User: The target is a nucleotidyltransferase family protein from Euzebyella.

Target sequence: MSDSLEHIVIVILAAGSSSRMGEPKQLLPYNHTTLLGNAIEQAKKSDAQKIVLVLGANAQLIEEAHKSAEVEFVINPDWENGMGSSIAVAVNHLLNNTGEVYGILFMLADQPLVDYEHLNKLITKFKSVSESIIASEYEKRAGVPAIFSKSYYSQLSKLGARAGAQTIIELNMKEVATVKLGKKSIDIDTKEEYRNLLENKL

Starting binder: MLRRRDGRPFTPEENAEAARELLAEQFALFLEISREPDGDEQLSRAFIAAVNELQPAVASLDGLALYQRFFAMVDAQRARERQ

Co-folded model of the target and the binder:
């Protein structure tokens, strides 16, 4: 009876071009795989029931490199419009092709320290509190990875060039509860940041 | 500038006036900062803060729709200025 109402889907947002890296950061070696491969592995180890991967820039190359992961790929041809368009593509895909979805967790491929333990804290809190958004707590803000209840699916499906998940979180702070992210918040946008990640051997 | 209300919902006319005043105030800010290096991020934060200050009194406002409409106005103005 209640089992069908707890279907959590993770959407991994990986459509960007990595313009500051000079190469697709999704493919950078990390943790016996790639940055994206690590994100997929953490999502698979979590309590989520389904994983959807949104690709855009370099989609064919990135999809070929990760075809053995057995996750659902969704292509956003409008990836140049920004992360909001990738979120909208994923939500519209899920609403058209998946049964009832209790919550959608959005995460990035470029935060290598985000692990299944953090994802599970988000999922567990989402099922236990009344707030309709569970977000990760940064030092001065709340952000992704974040879970949204179905009451936000219409808004998420309408995101575009100027608005993203952060916009919805900030417009609805009274409905947001958080889980601390701490130093797991490190993201990789430059070659120096990638080098520092490897040297620290986390 | 919109006044805080005693918490009761605005009428449809009051909601429309509040939305129009929000857009006008934020557009004046856009004209002031549009050439700054991070002006769009600054403007985005200012717009969200203004919506959040208003929402207790005008709970029927769709903040995301207003945000998107505002930035459509900004983009249209920039296009006109390039002519």
């Amino acid at each position: 009876m209640s089992d069908s109402l707890e279907h959590i889907v993770i959407v991994i947002l990986a459509a960007g071009s990595s313009s500051r890296m000079g190469e697709p950061k999704q493919l950078l070696p990390y943790n016996h795989t790639t940055l994206l491969g690590n994100a997929i592995e953490q999502a698979k180890k979590s309590d989520a029931q389904k994983i959807v991967l949104v690709l855009g820039a370099n989609a064919q190359l990135i999809e070929e490199a990760h075809k053995s992961a057995e996750v659902e790929f969704v292509i956003n041809p409008d990836w140049e419009n920004g992360m909001g368009s990738s979120i909208a593509v994923a939500v519209n895909h899920l609403l058209n092709n998946t049964g009832e979805v209790y919550g959608i967790l959005f995460m990035l491929a470029d935060q290598p320290l985000v692990d299944y333990e953090h994802l599970n804290k988000l999922i567990t809190k989402f099922k236990s509190v009344s707030e309709s958004i569970i977000a990760s707590e940064y030092e001065k803000r709340a952000g992704v990875p974040a879970i949204f209840s179905k009451s936000y699916y219409s808004q998420l499906s309408k995101l575009g060039a100027r608005a993203g998940a952060q916009t919805i979180i900030e417009l609805n702070m009274k409905e947001v509860a958080t889980v601390k992210l701490g130093k797991k918040s490190i993201d990789i946008d430059t070659k120096e940041e990638y080098r520092n990640l490897l040297e620290n051997k986390l | 500038m919109l006044r805080r209300r005693d918490g009761r919902p605005f009428t449809p006319e009051e909601n429309a006036e509040a939305a129009r005043e929000l857009l006008a105030e934020q557009f004046a800010l856009f004209l002031e900062i549009s050439r700054e290096p991070d002006g769009d991020e600054q403007l985005s934060r200012a717009f969200i803060a203004a919506v959040n200050e208003l929402q207790p009194a005008v709970a029927s406002l769709d903040g995301l729709a207003l945000y998107q409409r505002f930035f459509a106005m900004v983009d249209a103005q920039r296009a006109r200025e390039r002519q």

Advisor: All structures and outcomes here are computed, and none has been tested by experiment.

User: What happens if the binder changes aspartate 6 to glycine, asparagine 52 to arginine and tyrosine 67 to methionine?

Advisor: The step is predicted to be severely damaging, leaving no reliable pose. Asn52 and Tyr67 originally hydrogen-bond to the backbone of target Glu170 and Arg162, respectively. Methionine lacks tyrosine's hydroxyl and ring, which may matter, though no substitution is isolated.

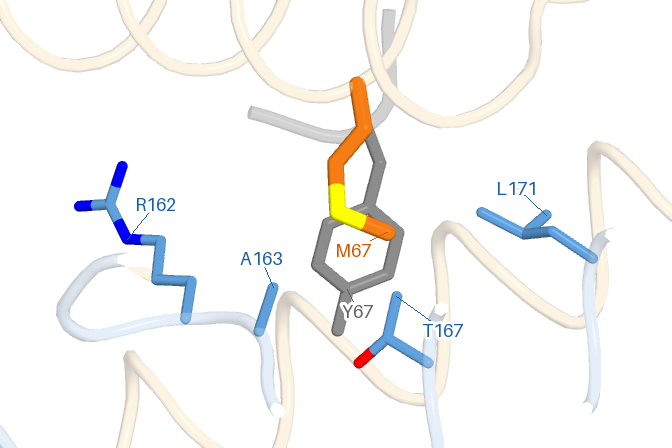
Tyrosine 67 to methionine near target Arg162, Ala163 and Thr167, with the old side chain gray, the new orange and the target blue. In every panel, a dashed line is a polar contact in that particular model; the text goes by what most predictions agree on, which may be fewer bonds.

User: And isoleucine 48 to valine, tyrosine 67 to phenylalanine, phenylalanine 71 to tyrosine and aspartate 75 to lysine?

Advisor: These are computed to be very unfavorable, with placement uncertain. Lysine puts positive charge where Asp75 pairs with target Arg162, and valine may reach target Glu170 and Leu171 less well than Ile48.

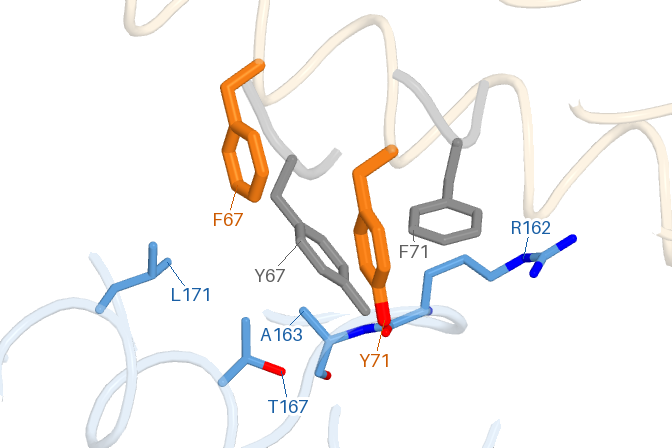
Tyrosine 67 to phenylalanine and phenylalanine 71 to tyrosine near target Arg162 and Thr167.

User: What about asparagine 52 to glutamine, aspartate 75 to glutamine and arginine 78 to leucine?

Advisor: The combination is predicted to be highly damaging, and the pose becomes unreliable. Leucine removes a positive charge near target Arg162, but neutral Gln75 cannot keep the salt bridge, perhaps the greater cost.

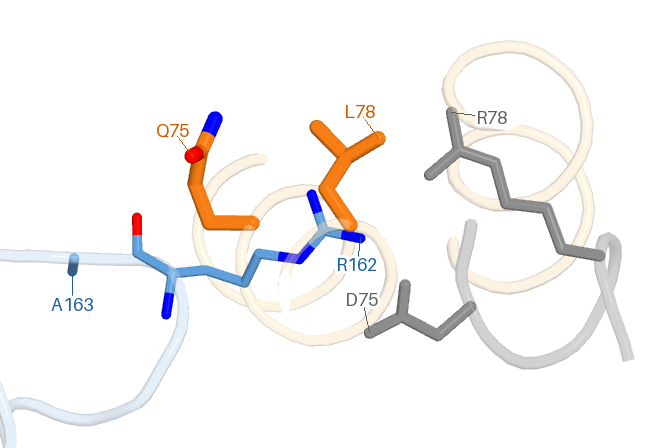
Aspartate 75 to glutamine and arginine 78 to leucine near target Arg162.

User: Glutamine 68 to alanine, phenylalanine 71 to leucine and arginine 78 to histidine?

Advisor: This is computed to be strongly unfavorable, with no dependable complex. Alanine cannot make Gln68's hydrogen bond to the backbone of target Lys158, and leucine lacks the ring that rests against target Arg162.

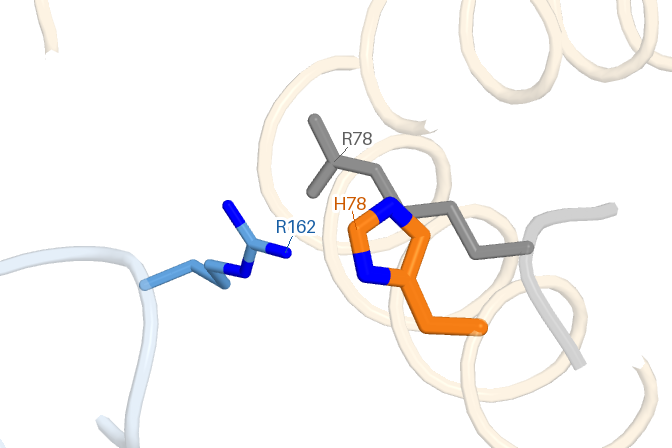
Arginine 78 to histidine near target Arg162.

User: Tyrosine 67 to tryptophan, phenylalanine 71 to tyrosine and aspartate 75 to tyrosine?

Advisor: Together they are predicted to be badly damaging, with no settled pose. All these helix 3 positions contact target Arg162, so added bulk and lost negative charge are plausible causes.

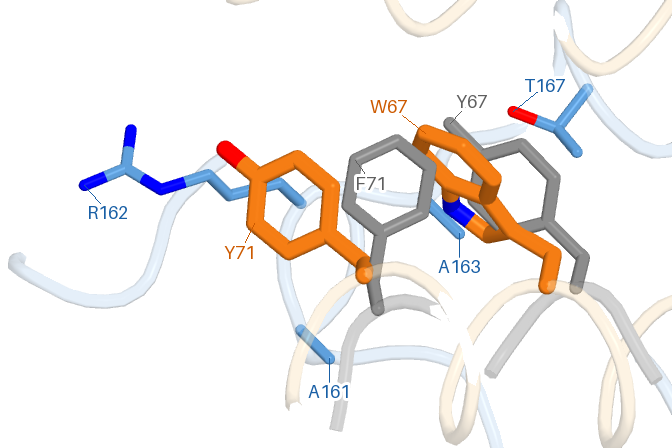
Tyrosine 67 to tryptophan and phenylalanine 71 to tyrosine near target Arg162 and Ala163.

User: Glycine 39 to proline, alanine 46 to serine, glutamine 55 to arginine and phenylalanine 71 to tryptophan?

Advisor: The step is computed to be favorable and becomes the current lead. On helix 2, Gln55 only grazes target Leu171, whereas the longer Arg55 hydrogen-bonds to its backbone. Trp71 keeps the packing against target Arg162 with a broader ring. Binder Gln68 gains a hydrogen bond to target Gly160's backbone and contact with target Ala163. Pro39 and Ser46 make no lasting contact, and the credit cannot be divided.

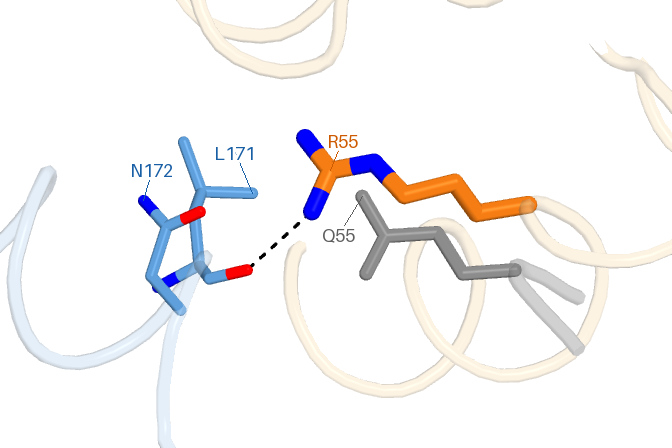
Glutamine 55 to arginine near target Leu171 and Asn172.

User: From there, aspartate 40 to alanine, leucine 64 to serine and glutamine 68 to phenylalanine?

Advisor: These are predicted to be severely damaging, and placement is uncertain. They remove Asp40's charge pairing with target Arg162, Leu64's nonpolar bulk against target Gln155 and Leu159, and Gln68's hydrogen-bonding amide.

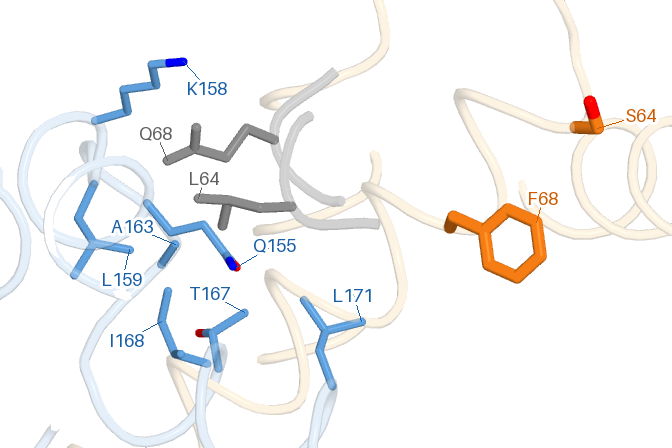
Leucine 64 to serine and glutamine 68 to phenylalanine near target Gln155, Lys158 and Leu159.

User: Glutamate 32 to arginine, arginine 55 to glutamine and tryptophan 71 to methionine?

Advisor: The set is computed to be very unfavorable, with no trustworthy pose. Glutamine may fall short of target Leu171's backbone, and methionine offers target Arg162 no aromatic face.

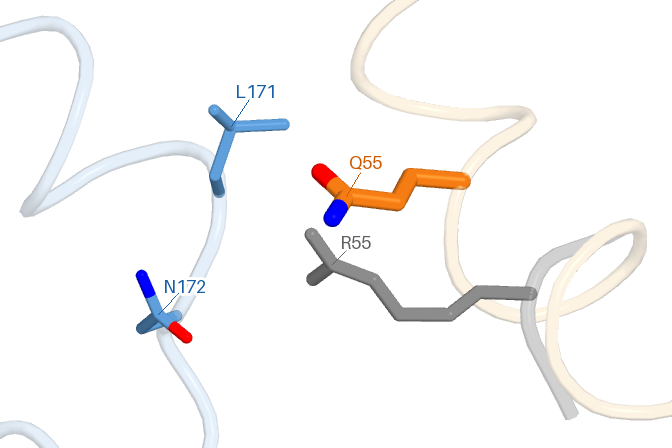
Arginine 55 to glutamine near target Leu171 and Asn172.

User: Arginine 55 to tyrosine, leucine 64 to phenylalanine and arginine 78 to glutamine?

Advisor: This is predicted to be highly damaging, leaving the pose unresolved. Rigid rings may fit poorly where Arg55 reaches target Leu171 and Leu64 meets target Leu159.

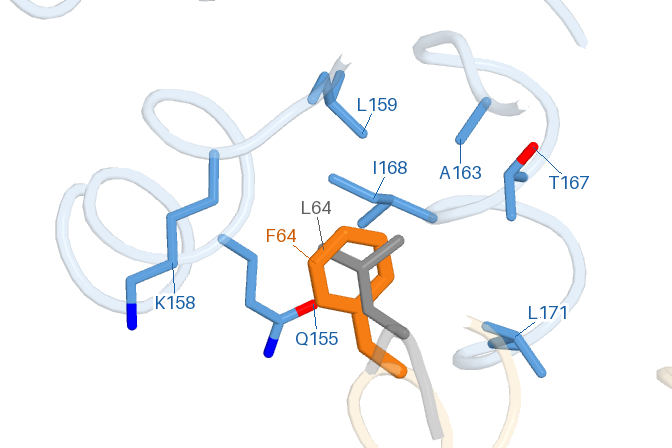
Leucine 64 to phenylalanine near target Gln155, Leu159 and Leu171.

User: Glutamate 41 to aspartate, proline 56 to aspartate, glutamine 68 to arginine and tryptophan 71 to phenylalanine?

Advisor: They are computed to be strongly unfavorable, with no reliable placement. Positions 41 and 56 have no stable contacts to lose. Arg68 brings positive charge toward target Lys158 and Arg162, a possible source of repulsion, while the ring at 71 shrinks.

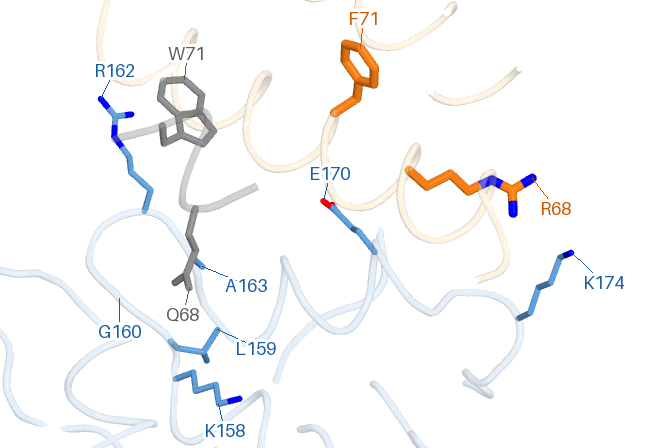
Glutamine 68 to arginine and tryptophan 71 to phenylalanine near target Lys158, Gly160 and Arg162.

User: Aspartate 6 to glycine, proline 56 to aspartate and valine 58 to glycine?

Advisor: This step is predicted to be advantageous, and the current lead takes all three. Unlike proline, Asp56 forms a salt bridge with target Lys174. That is the likeliest explanation, since the loop glycines make no lasting contact, but it is not isolated. Gly6 and Asp56 each appeared in a rejected set, so a combination's result need not describe its members.

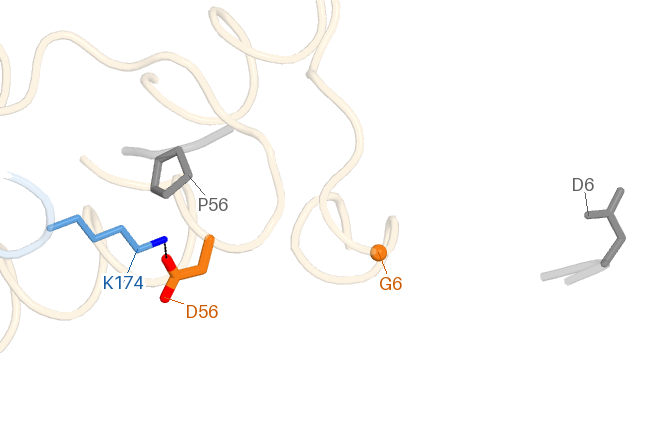
Proline 56 to aspartate and aspartate 6 to glycine, with target Lys174.

User: Leucine 2 to serine, phenylalanine 10 to tryptophan and asparagine 52 to histidine?

Advisor: These are computed to be unfavorable. The binder shifts, and His52 lacks Asn52's bond to target Glu170. Binder Phe30 and Ile33 now touch the target helix spanning Thr167 to Leu171, while binder Ile48 leaves it and binder Asp40 loses its salt bridge. Loop positions 2 and 10 make no stable contact, and the cause of the shift is unclear.

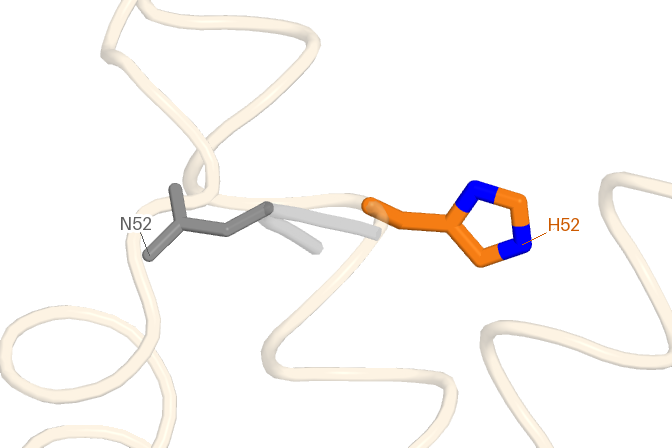
Asparagine 52 to histidine, with no target residue drawn.

User: Arginine 55 to phenylalanine, leucine 64 to threonine and tyrosine 67 to glutamate?

Advisor: The trio is predicted to be badly damaging, and no clear pose emerges. Phenylalanine cannot replace Arg55's hydrogen bond, and polar side chains probably pack poorly where Leu64 meets target Leu159 and Tyr67 covers target Ala163 and Thr167.

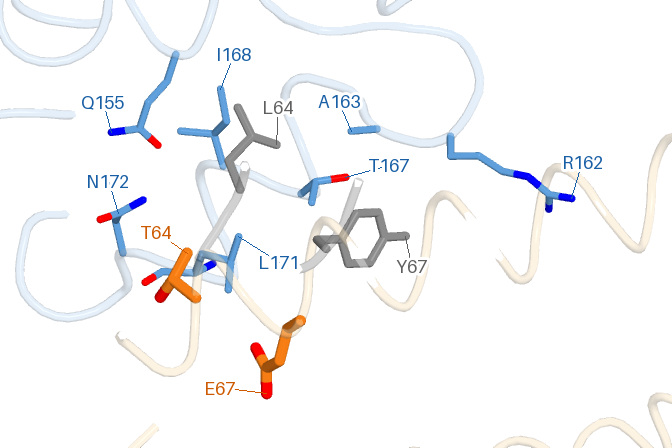
Leucine 64 to threonine and tyrosine 67 to glutamate near target Gln155, Ala163 and Thr167.

User: Glycine 63 to isoleucine, glutamine 68 to tryptophan, tryptophan 71 to aspartate and aspartate 75 to tryptophan?

Advisor: This is computed to be very unfavorable, with placement in doubt. Swapping ring and acid disturbs both the packing and the charge pairing at target Arg162. Ile63 may also crowd target Leu171, which glycine just brushes.

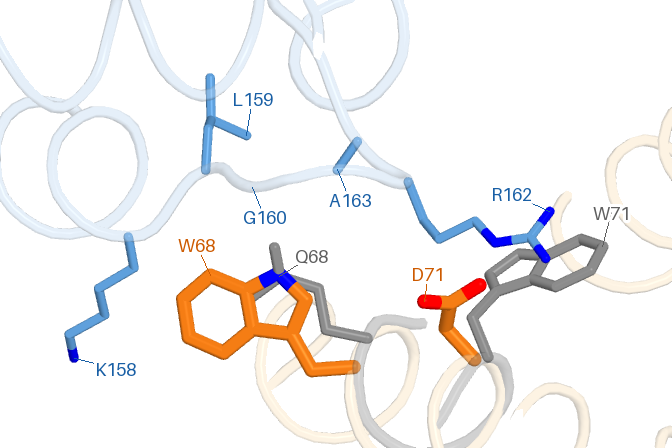
Glutamine 68 to tryptophan and tryptophan 71 to aspartate near target Gly160 and Arg162.

User: Valine 51 to isoleucine, leucine 64 to isoleucine, glutamine 68 to glutamate and aspartate 75 to threonine?

Advisor: The step is predicted to be severely damaging. Ile51 still touches target Leu171. Ile64 leaves target Gln155 but adds target Ala163, Thr167, Ile168 and Leu171, and Glu68 hydrogen-bonds to the backbone at target Gly160 and Ala163. Thr75 loses the salt bridge to target Arg162, which may outweigh the wider packing.

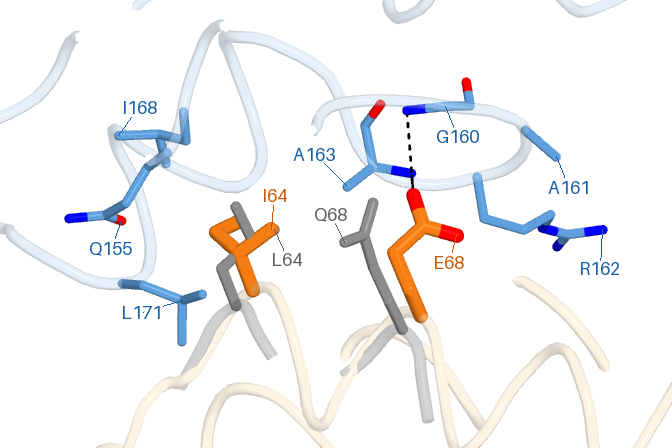
Leucine 64 to isoleucine and glutamine 68 to glutamate near target Gly160, Ala163 and Leu171.

User: Arginine 35 to aspartate, asparagine 52 to histidine and arginine 69 to glutamate?

Advisor: These are computed to be favorable and join the current lead. His52 keeps asparagine's hydrogen bond to target Glu170's backbone and lays its ring against target Leu171. Asp35 and Glu69 make no lasting contact, though their negative charge might suit this site's arginine and lysines. Histidine behaved differently earlier, so its effect seems to depend on the accompanying substitutions.

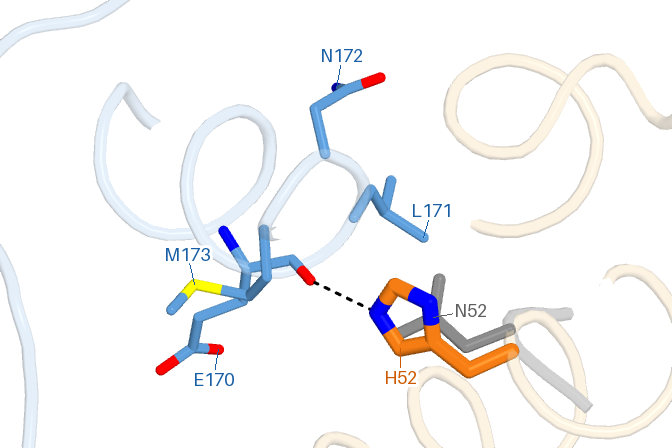
Asparagine 52 to histidine near target Glu170 and Leu171.

User: Which design is best overall, and what does this target want?

Advisor: The current lead, which is predicted to be far better than the start and has a confidently modelled interface: MLRRRGGRPFTPEENAEAARELLAEQFALFLEISDEPDPDEQLSRSFIAAVHELRDAGASLDGLALYQEFWAMVDAQRARERQ

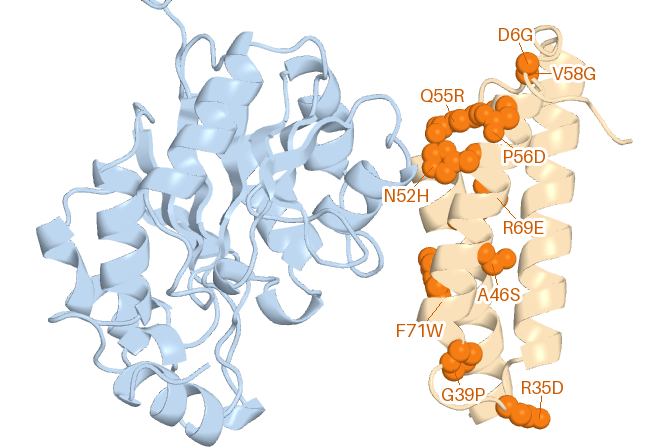
The final complex, with the target pale blue, the binder pale orange and substituted side chains as orange spheres.

The predictions favor surrounding target Arg162 with acids at binder positions 40 and 75 and tryptophan at 71. On binder helix 3, they also favor Leu64 against target Leu159, Tyr67 over target Ala163 and Thr167, and Gln68 bonding to the target's loop backbone. On binder helix 2, nonpolar Ile48 and Val51 cover target Leu171, His52 and Arg55 hydrogen-bond to the neighboring backbone, and Asp56 pairs with target Lys174.

They argue against removing those acids, placing polar residues at 64, or replacing Tyr67, Gln68 or Arg55. Binder Arg78 stays despite its like charge near target Arg162, as no set replacing it helps. Since substitutions always come in groups, these single-position preferences remain inferences.